Designing a nanobody against a bacterial BON domain-containing protein

A lone tyrosine is the only aromatic residue at this site on a bacterial BON domain-containing protein, where leucine-rich helical and strand surfaces meet. Every structure and outcome here is computed, so statements about binding are predictions, not measurements.

Target sequence: MSQASARDHDRPRWYEIRVQGHLDPRWAPWFDGLSLTRDSDGTTTIHGLVPDQAALHGVLQRVRDVGLPLLAVARVEPDPPDGPTTDPR

Starting nanobody: QVQLVESGGGSVQAGGSLRLSCAASGNISSLLVMGWFRQAPGKEREGVAALFLPLGIAYYADSVKGRFTVSLDNAKNTVYLQMNSLKPEDTALYYCAAGVVFNTDQALRPENYDYWGQGTQVTVSA

Here is the predicted structure of the unmutated complex.
Amino acid sequence: MSQASARDHDRPRWYEIRVQGHLDPRWAPWFDGLSLTRDSDGTTTIHGLVPDQAALHGVLQRVRDVGLPLLAVARVEPDPPDGPTTDPR
Amino acid sequence: QVQLVESGGGSVQAGGSLRLSCAASGNISSLLVMGWFRQAPGKEREGVAALFLPLGIAYYADSVKGRFTVSLDNAKNTVYLQMNSLKPEDTALYYCAAGVVFNTDQALRPENYDYWGQGTQVTVSA
Repeated sequence: MSQASARDHDRPRWYEIRVQGHLDPRWAPWFDGLSLTRDSDGTTTIHGLVPDQAALHGVLQRVRDVGLPLLAVARVEPDPPDGPTTDPR
Repeated sequence: QVQLVESGGGSVQAGGSLRLSCAASGNISSLLVMGWFRQAPGKEREGVAALFLPLGIAYYADSVKGRFTVSLDNAKNTVYLQMNSLKPEDTALYYCAAGVVFNTDQALRPENYDYWGQGTQVTVSA
């Protein structure tokens, strides 16, 4: 899939990115200050507010650069006050 | 919303090749994965191939590894399924699907996909 069309409204969204292996939370600056949580199953979750799709792709490339296998990427929707029928997902 | 339109299905003899296309349109910026599924009459829908869009990583069902290749044309917002060395058991209705959640070990699970195309028929004769 190419970069999304220009008319698609790009906005900050919450993401969780899960990788196999341990990544010390002191590496958070490498991931633009996103939060790092080590899970008991030997995985690390990188999560937080990502400003746009270009930033998401940049974070994913940094995950690739550290060499840990990517396990999952999900848009996590905090209970938003959006109100309209538009699904924020 | 996201719309997916498949094309490229048809009839071919065993050993032949076909290339399926899936053109994506609409609010596609949040898509993380696109996949191909198939369903033969009387059988459950099964995953064939998936492509994690941001990094271009492909996943395949064991039954098609080495024969099928999934790829992306960024300029056309189109995902392809190149199917080589086709067998009669590949006969099915093939669906394109897309999702906003990606799990590596569940990439071929249809319940993880949010948008679906109408399907394109592939028929492989002996």

Numbering runs sequentially along each chain, without an antibody scheme. Initially, the binder's CDR2 rests on the target helix around Leu60, while CDR3 hydrogen-bonds to the target strand at Leu71 and Val73. Each step mutates the baseline, the best binder so far.

Step 1. Problem: CDR3 Asn103 only grazes target Arg18, Leu71 and Ala72. Does Asn103→Leu leave less predicted affinity than the baseline? Solution: No, it gives more, and becomes the baseline. Leu103 packs against target Ala72, and binder Ser30 now meets target Arg75. A nonpolar side chain probably suits this hydrophobic strand better than an amide.

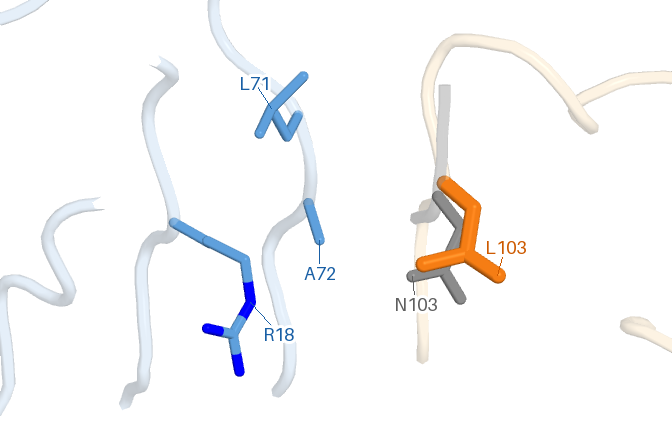
Asn103→Leu near target Arg18, Leu71 and Ala72, with the old side chain gray, the new one orange and target residues blue. These views use one predicted model apiece and draw its polar contacts as dashes; the text goes by what most predictions agree on, which may be fewer bonds.

Step 2. Problem: CDR2 Leu55 rests on target Leu60. Does Leu55→His hold the target more tightly? Solution: Seemingly not; its predicted grip loosens greatly, and Leu55 stays. No reliable pose emerges, but a polar ring may be a poor partner for the target's leucine.

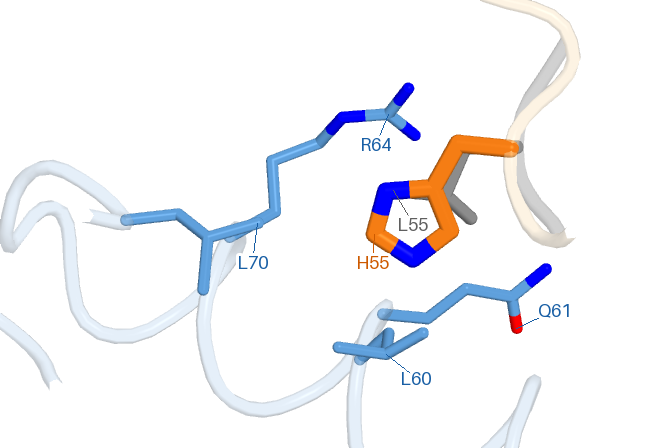
Leu55→His, laid onto the earlier pose, with target Leu60, Gln61, Arg64 and Leu70.

Step 3. Problem: CDR1 Ser30 lies against target Arg75. Which direction does predicted binding move with Ser30→Met? Solution: Downward, so Ser30 remains. The variant cannot be placed with confidence; perhaps a long, greasy side chain fits badly beside the arginine.

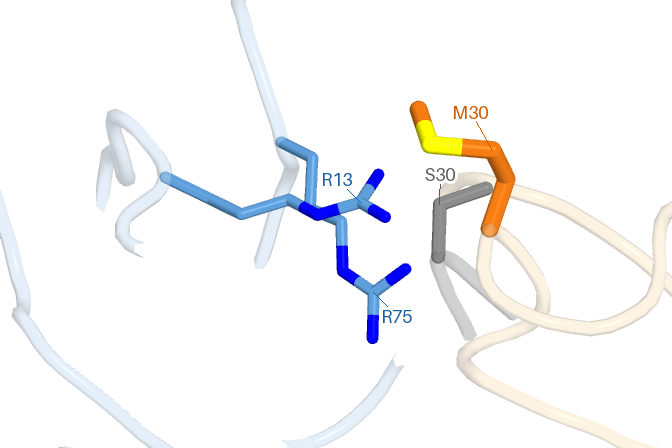
Ser30→Met with target Arg13 and Arg75.

Step 4. Problem: Ser30 touches target Arg75, while CDR3 Thr104 contacts target Leu71 and hydrogen-bonds to the backbone there and at Leu70. Does Ser30→Asn/Thr104→Ile weaken or strengthen the modelled association? Solution: It weakens it sharply, and both are dropped. Isoleucine lacks threonine's hydroxyl, but with paired mutations and no dependable pose, the cause is unresolved.

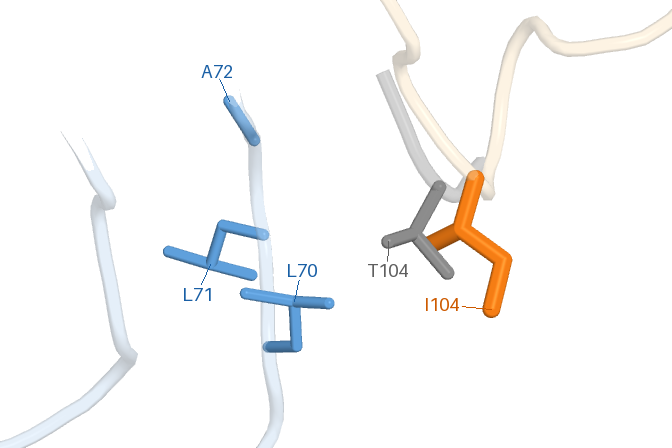
Thr104→Ile, laid onto the earlier pose, with target Leu70, Leu71 and Ala72.

Step 5. Problem: CDR2 Pro54 sits on target His57 and Leu60; CDR3 Ala107 has no lasting contact. Does Pro54→Val/Ala107→Ile retain less predicted affinity? Solution: No, it holds more, and both enter the baseline. Val54 additionally reaches target Leu56, and binder Phe102 settles against target Leu70 and Val73. Ile107 stays off the target. Extra hydrophobic packing may explain the gain, though neither mutation is tested alone.

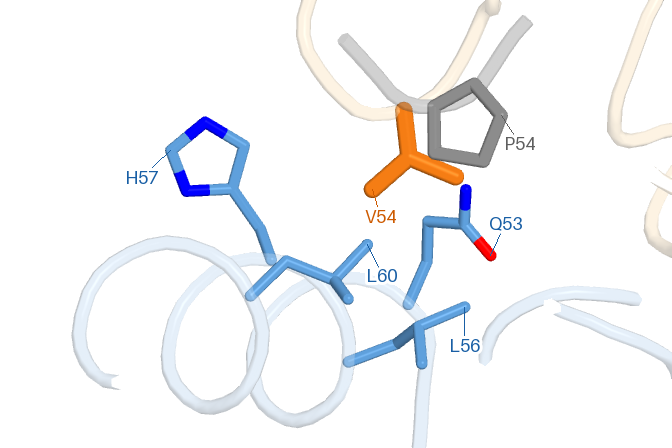
Pro54→Val with target Gln53, Leu56, His57 and Leu60.

Step 6. Problem: Thr104 leans on target Leu71 and hydrogen-bonds to the Leu70 and Leu71 backbone. Does Thr104→Leu grip more tightly? Solution: The prediction says yes, and it is carried forward. Leu104 loses the hydroxyl's bonds but keeps the backbone pairing and packing with target Leu71, which binder Phe102 now also touches. Binder Ser30 lets go of target Arg13 and Arg75. Nonpolar packing apparently outweighs these losses, so the missing hydroxyl alone is unlikely to explain step 4.

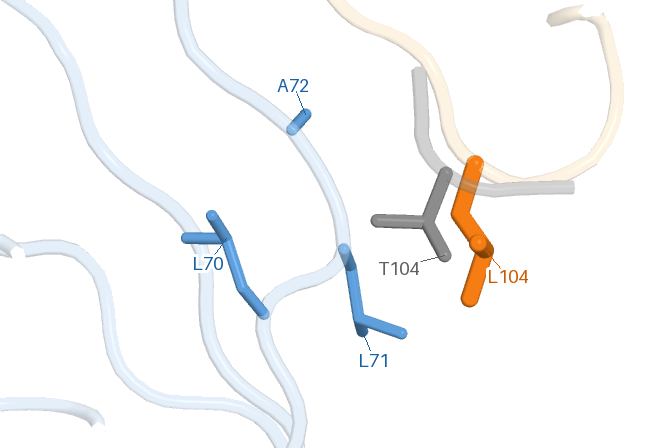
Thr104→Leu with target Leu70, Leu71 and Ala72.

Step 7. Problem: In this baseline, Leu103 only brushes target Leu71 and Ala72. Which way does computed binding move with Leu103→Phe? Solution: Downward, and Leu103 is retained. Phe103 does press on target Ala72, so the contacts do not explain the decline.

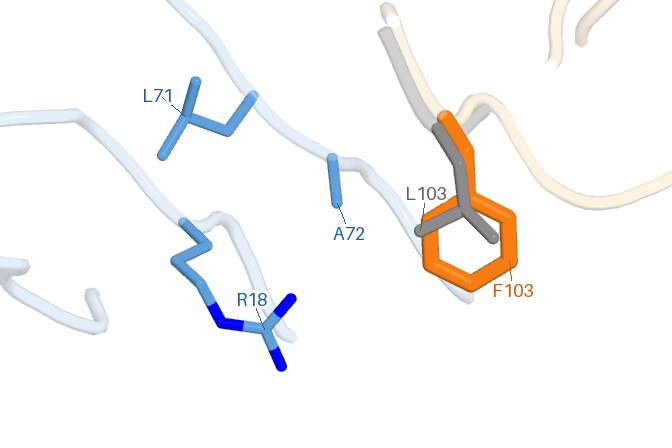
Leu103→Phe with target Arg18, Leu71 and Ala72.

Step 8. Problem: Val54 covers target Leu56, His57 and Leu60. Does Val54→Met weaken or strengthen the predicted association? Solution: It does neither, so Val54 stays. Met54 covers the same residues and adds a backbone hydrogen bond to target His57; binder Ser29 and Asn74 bond to target Gln53 and Met1, respectively. These additions bring no evident benefit.

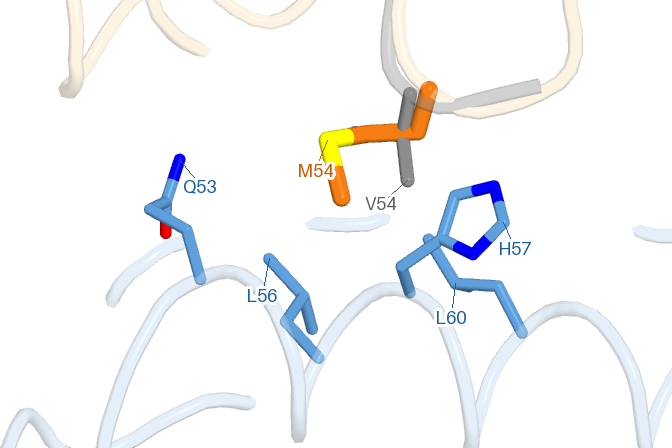
Val54→Met with target Gln53, Leu56, His57 and Leu60.

Step 9. Problem: CDR2 Phe52 packs against target Leu60 and Leu70. In CDR3, Val100 skims target Val73 and Arg75, and Ile107 makes no stable contact. Does Phe52→Met/Val100→Asn/Ile107→Gly retain less predicted affinity? Solution: Yes, far less, and all are discarded. No trustworthy pose results. Losing the ring between the target's helix and loop could matter, as could a floppier CDR3.

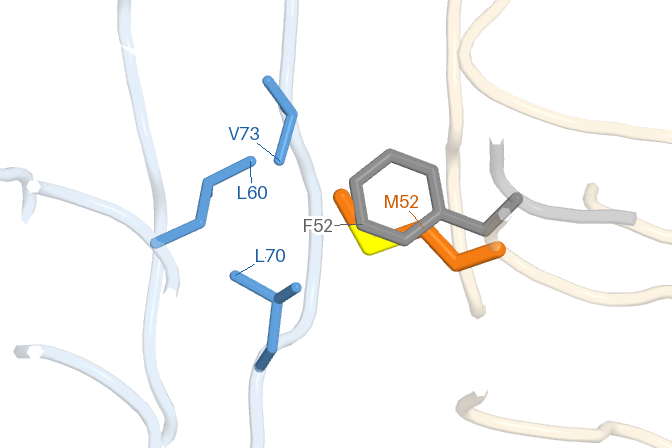
Phe52→Met with target Leu60, Leu70 and Val73.

Step 10. Problem: CDR1 Leu32 touches target Val73, Val54 meets target Leu56, His57 and Leu60, and CDR3 Leu108 has no persistent contact. Does Leu32→Phe/Val54→Pro/Leu108→Phe hold on more tightly? Solution: In the model, yes, making this the baseline. Phe32 spans target Tyr15, Leu56, Val73 and Ala74. The restored Pro54 keeps only target Leu60, Phe108 remains off the interface, and binder Leu55 picks up target Gln61. The ring at 32 plausibly fills a hydrophobic hollow, although the mutations share the credit.

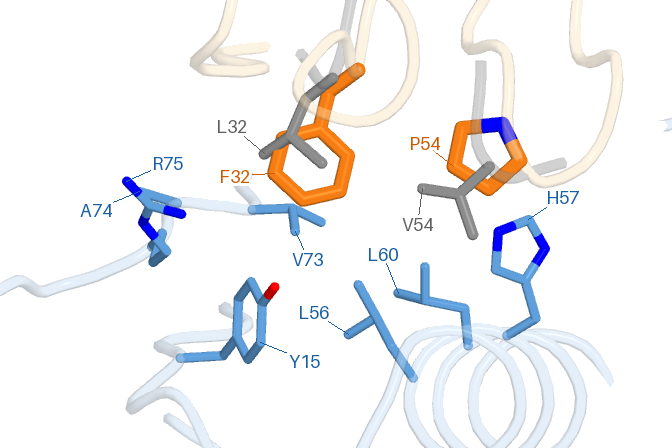
Leu32→Phe/Val54→Pro with target Tyr15, Leu56, His57, Leu60, Val73, Ala74 and Arg75.

Step 11. Problem: CDR2 Ala58 makes no regular contact with the target. Where does predicted binding go with Ala58→Pro? Solution: Nowhere; it stays about flat, and the baseline stands. Pro58 is also clear of the target, and its rigidity seems tolerated.

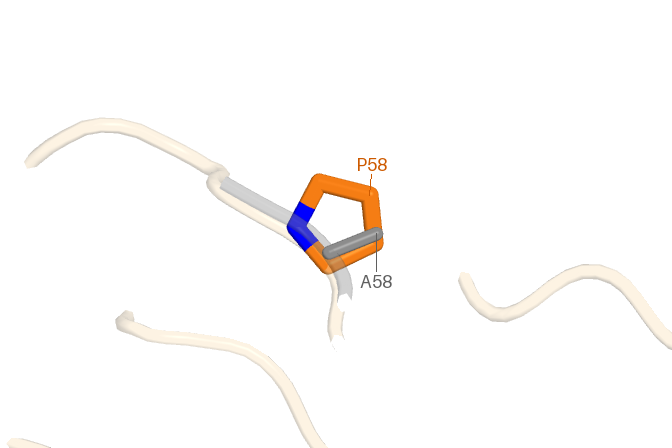
Ala58→Pro, with no target residue close enough to draw.

Step 12. Problem: CDR3 Asp105 has no steady partner on the target. Does Asp105→Glu weaken or strengthen the computed association? Solution: Neither, so Asp105 remains. Glutamate carries the same charge farther out but still finds no partner.

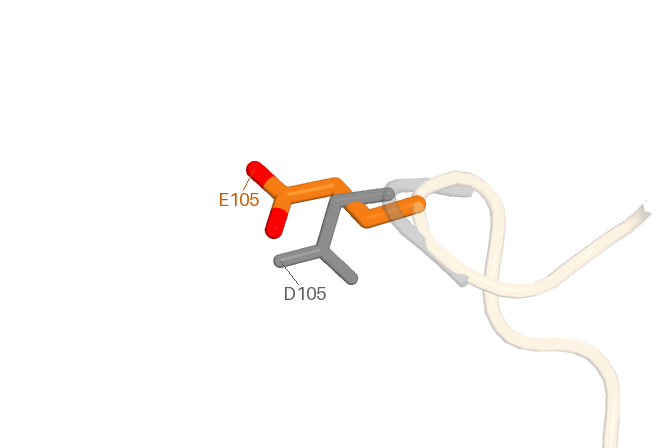
Asp105→Glu, with no target residue near enough to show.

Step 13. Problem: CDR1 Ile28 rests against target Met1. Does Ile28→Thr retain less predicted affinity? Solution: No, about the same, and the baseline is unchanged. Thr28 loses the contact, suggesting that touching the tip of the target chain contributes little.

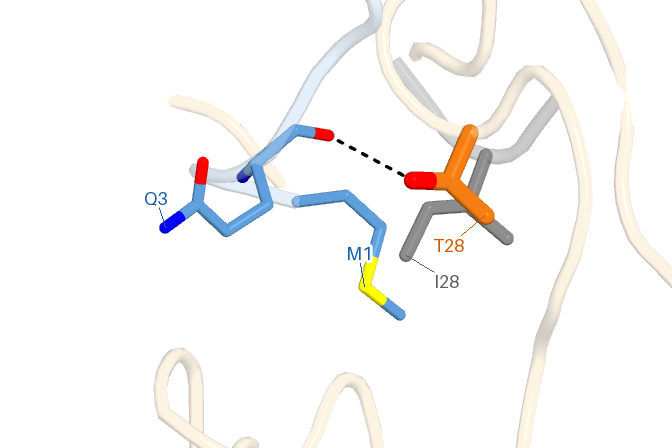
Ile28→Thr with target Met1 and Gln3.

Step 14. Problem: Phe32 contacts target Tyr15, Leu56, Val73 and Ala74, while CDR2 Ile57 grazes target Arg64. Does Phe32→Leu/Ile57→Phe hold the target more tightly? Solution: Seemingly not; the modelled grip loosens, and neither is kept. Leu32 reaches only target Val73 and Phe57 finds no stable contact, though binder Pro54 regains target His57. This supports a role for the ring at 32 without isolating it.

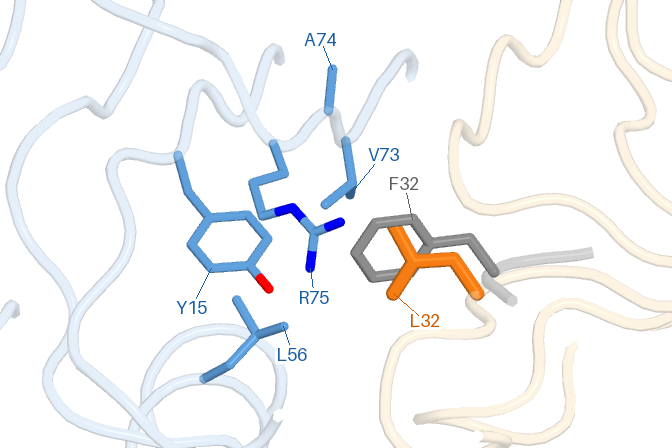
Phe32→Leu with target Tyr15, Leu56, Val73, Ala74 and Arg75.

Step 15. Problem: In CDR1, Ile28 touches target Met1, Ser29 brushes target Gln53, and Phe32 lies among target Tyr15, Leu56, Val73 and Ala74. Which direction does predicted binding move with Ile28→Tyr/Ser29→Phe/Phe32→Val? Solution: Steeply downward, so the baseline holds. The pose becomes uncertain. Valine may underfill the hollow, or the new rings may crowd the loop.

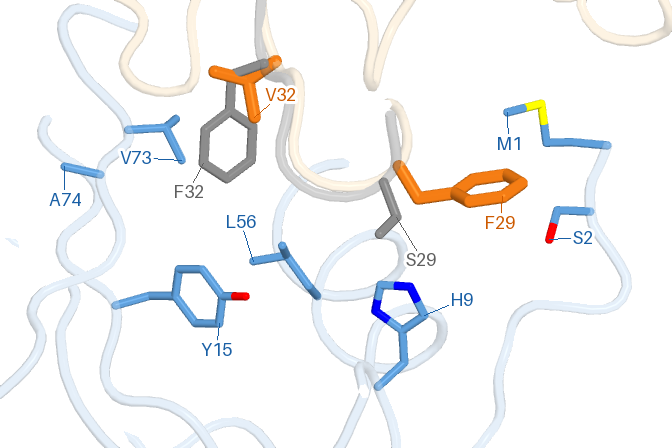
Phe32→Val and Ser29→Phe, laid onto the earlier pose, with target residues including Met1, Tyr15, Leu56, Val73 and Ala74.

Step 16. Problem: Pro54 sits on target Leu60, and Leu104 packs and pairs backbones with target Leu71. Does Pro54→Gly/Leu104→Phe weaken or strengthen the predicted association? Solution: It weakens it severely, and both are set aside. With no convincing pose, the reason is conjecture: glycine removes packing and stiffness, while phenylalanine may disturb the backbone pairing.

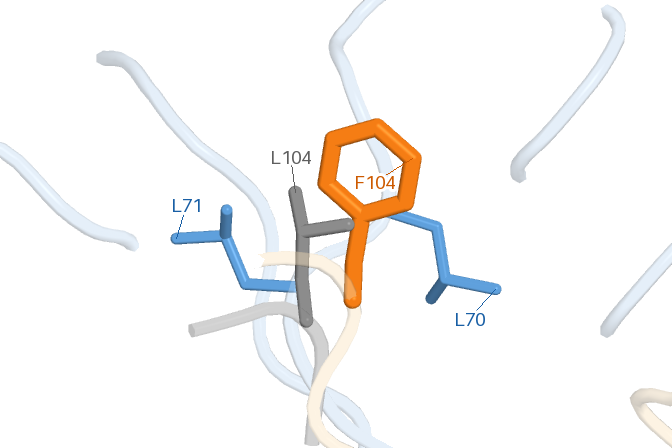
Leu104→Phe with target Leu70 and Leu71.

The best design comes from step 10. It carries Leu32→Phe/Asn103→Leu/Thr104→Leu/Ala107→Ile/Leu108→Phe and is predicted to bind far better than the start, with a confidently modelled interface.

Final nanobody: QVQLVESGGGSVQAGGSLRLSCAASGNISSLFVMGWFRQAPGKEREGVAALFLPLGIAYYADSVKGRFTVSLDNAKNTVYLQMNSLKPEDTALYYCAAGVVFLLDQIFRPENYDYWGQGTQVTVSA

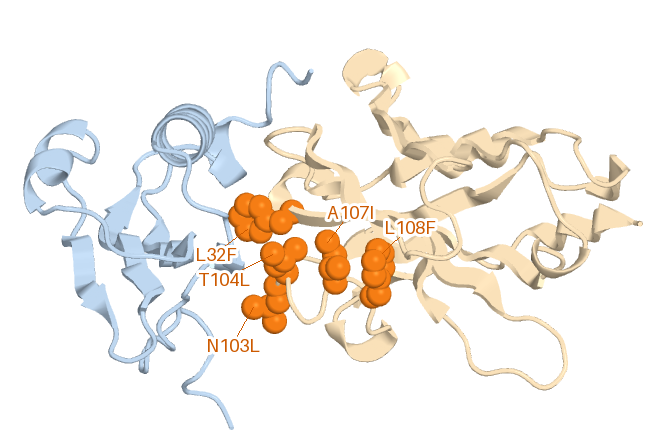
The final complex, with the target pale blue, the binder pale orange and side chains that differ from the start as orange spheres.

What does this target want? The predictions favor hydrophobic packing around a backbone pairing. The binder's Phe102 and Leu104 hydrogen-bond through their backbones to target Val73 and Leu71 and pack along that strand, with Val101 against target Ala74. Leucine is preferred at binder positions 103 and 104. Aromatic rings appear to suit position 32, reaching target Tyr15 and Leu56, and position 52, bridging target Leu60, Leu70 and Val73. On the target helix, binder Leu55 covers Leu60, Gln61 and Arg64, while position 54 accepts proline, valine or methionine.

The predictions argue against histidine at binder position 55, methionine at 30 and phenylalanine at 103. Smaller residues at 32, methionine at 52, glycine at 54 and isoleucine or phenylalanine at 104 also warrant caution, though those setbacks all involve accompanying mutations. The substitutions tested alone at 28, 58 and 105 make little predicted difference.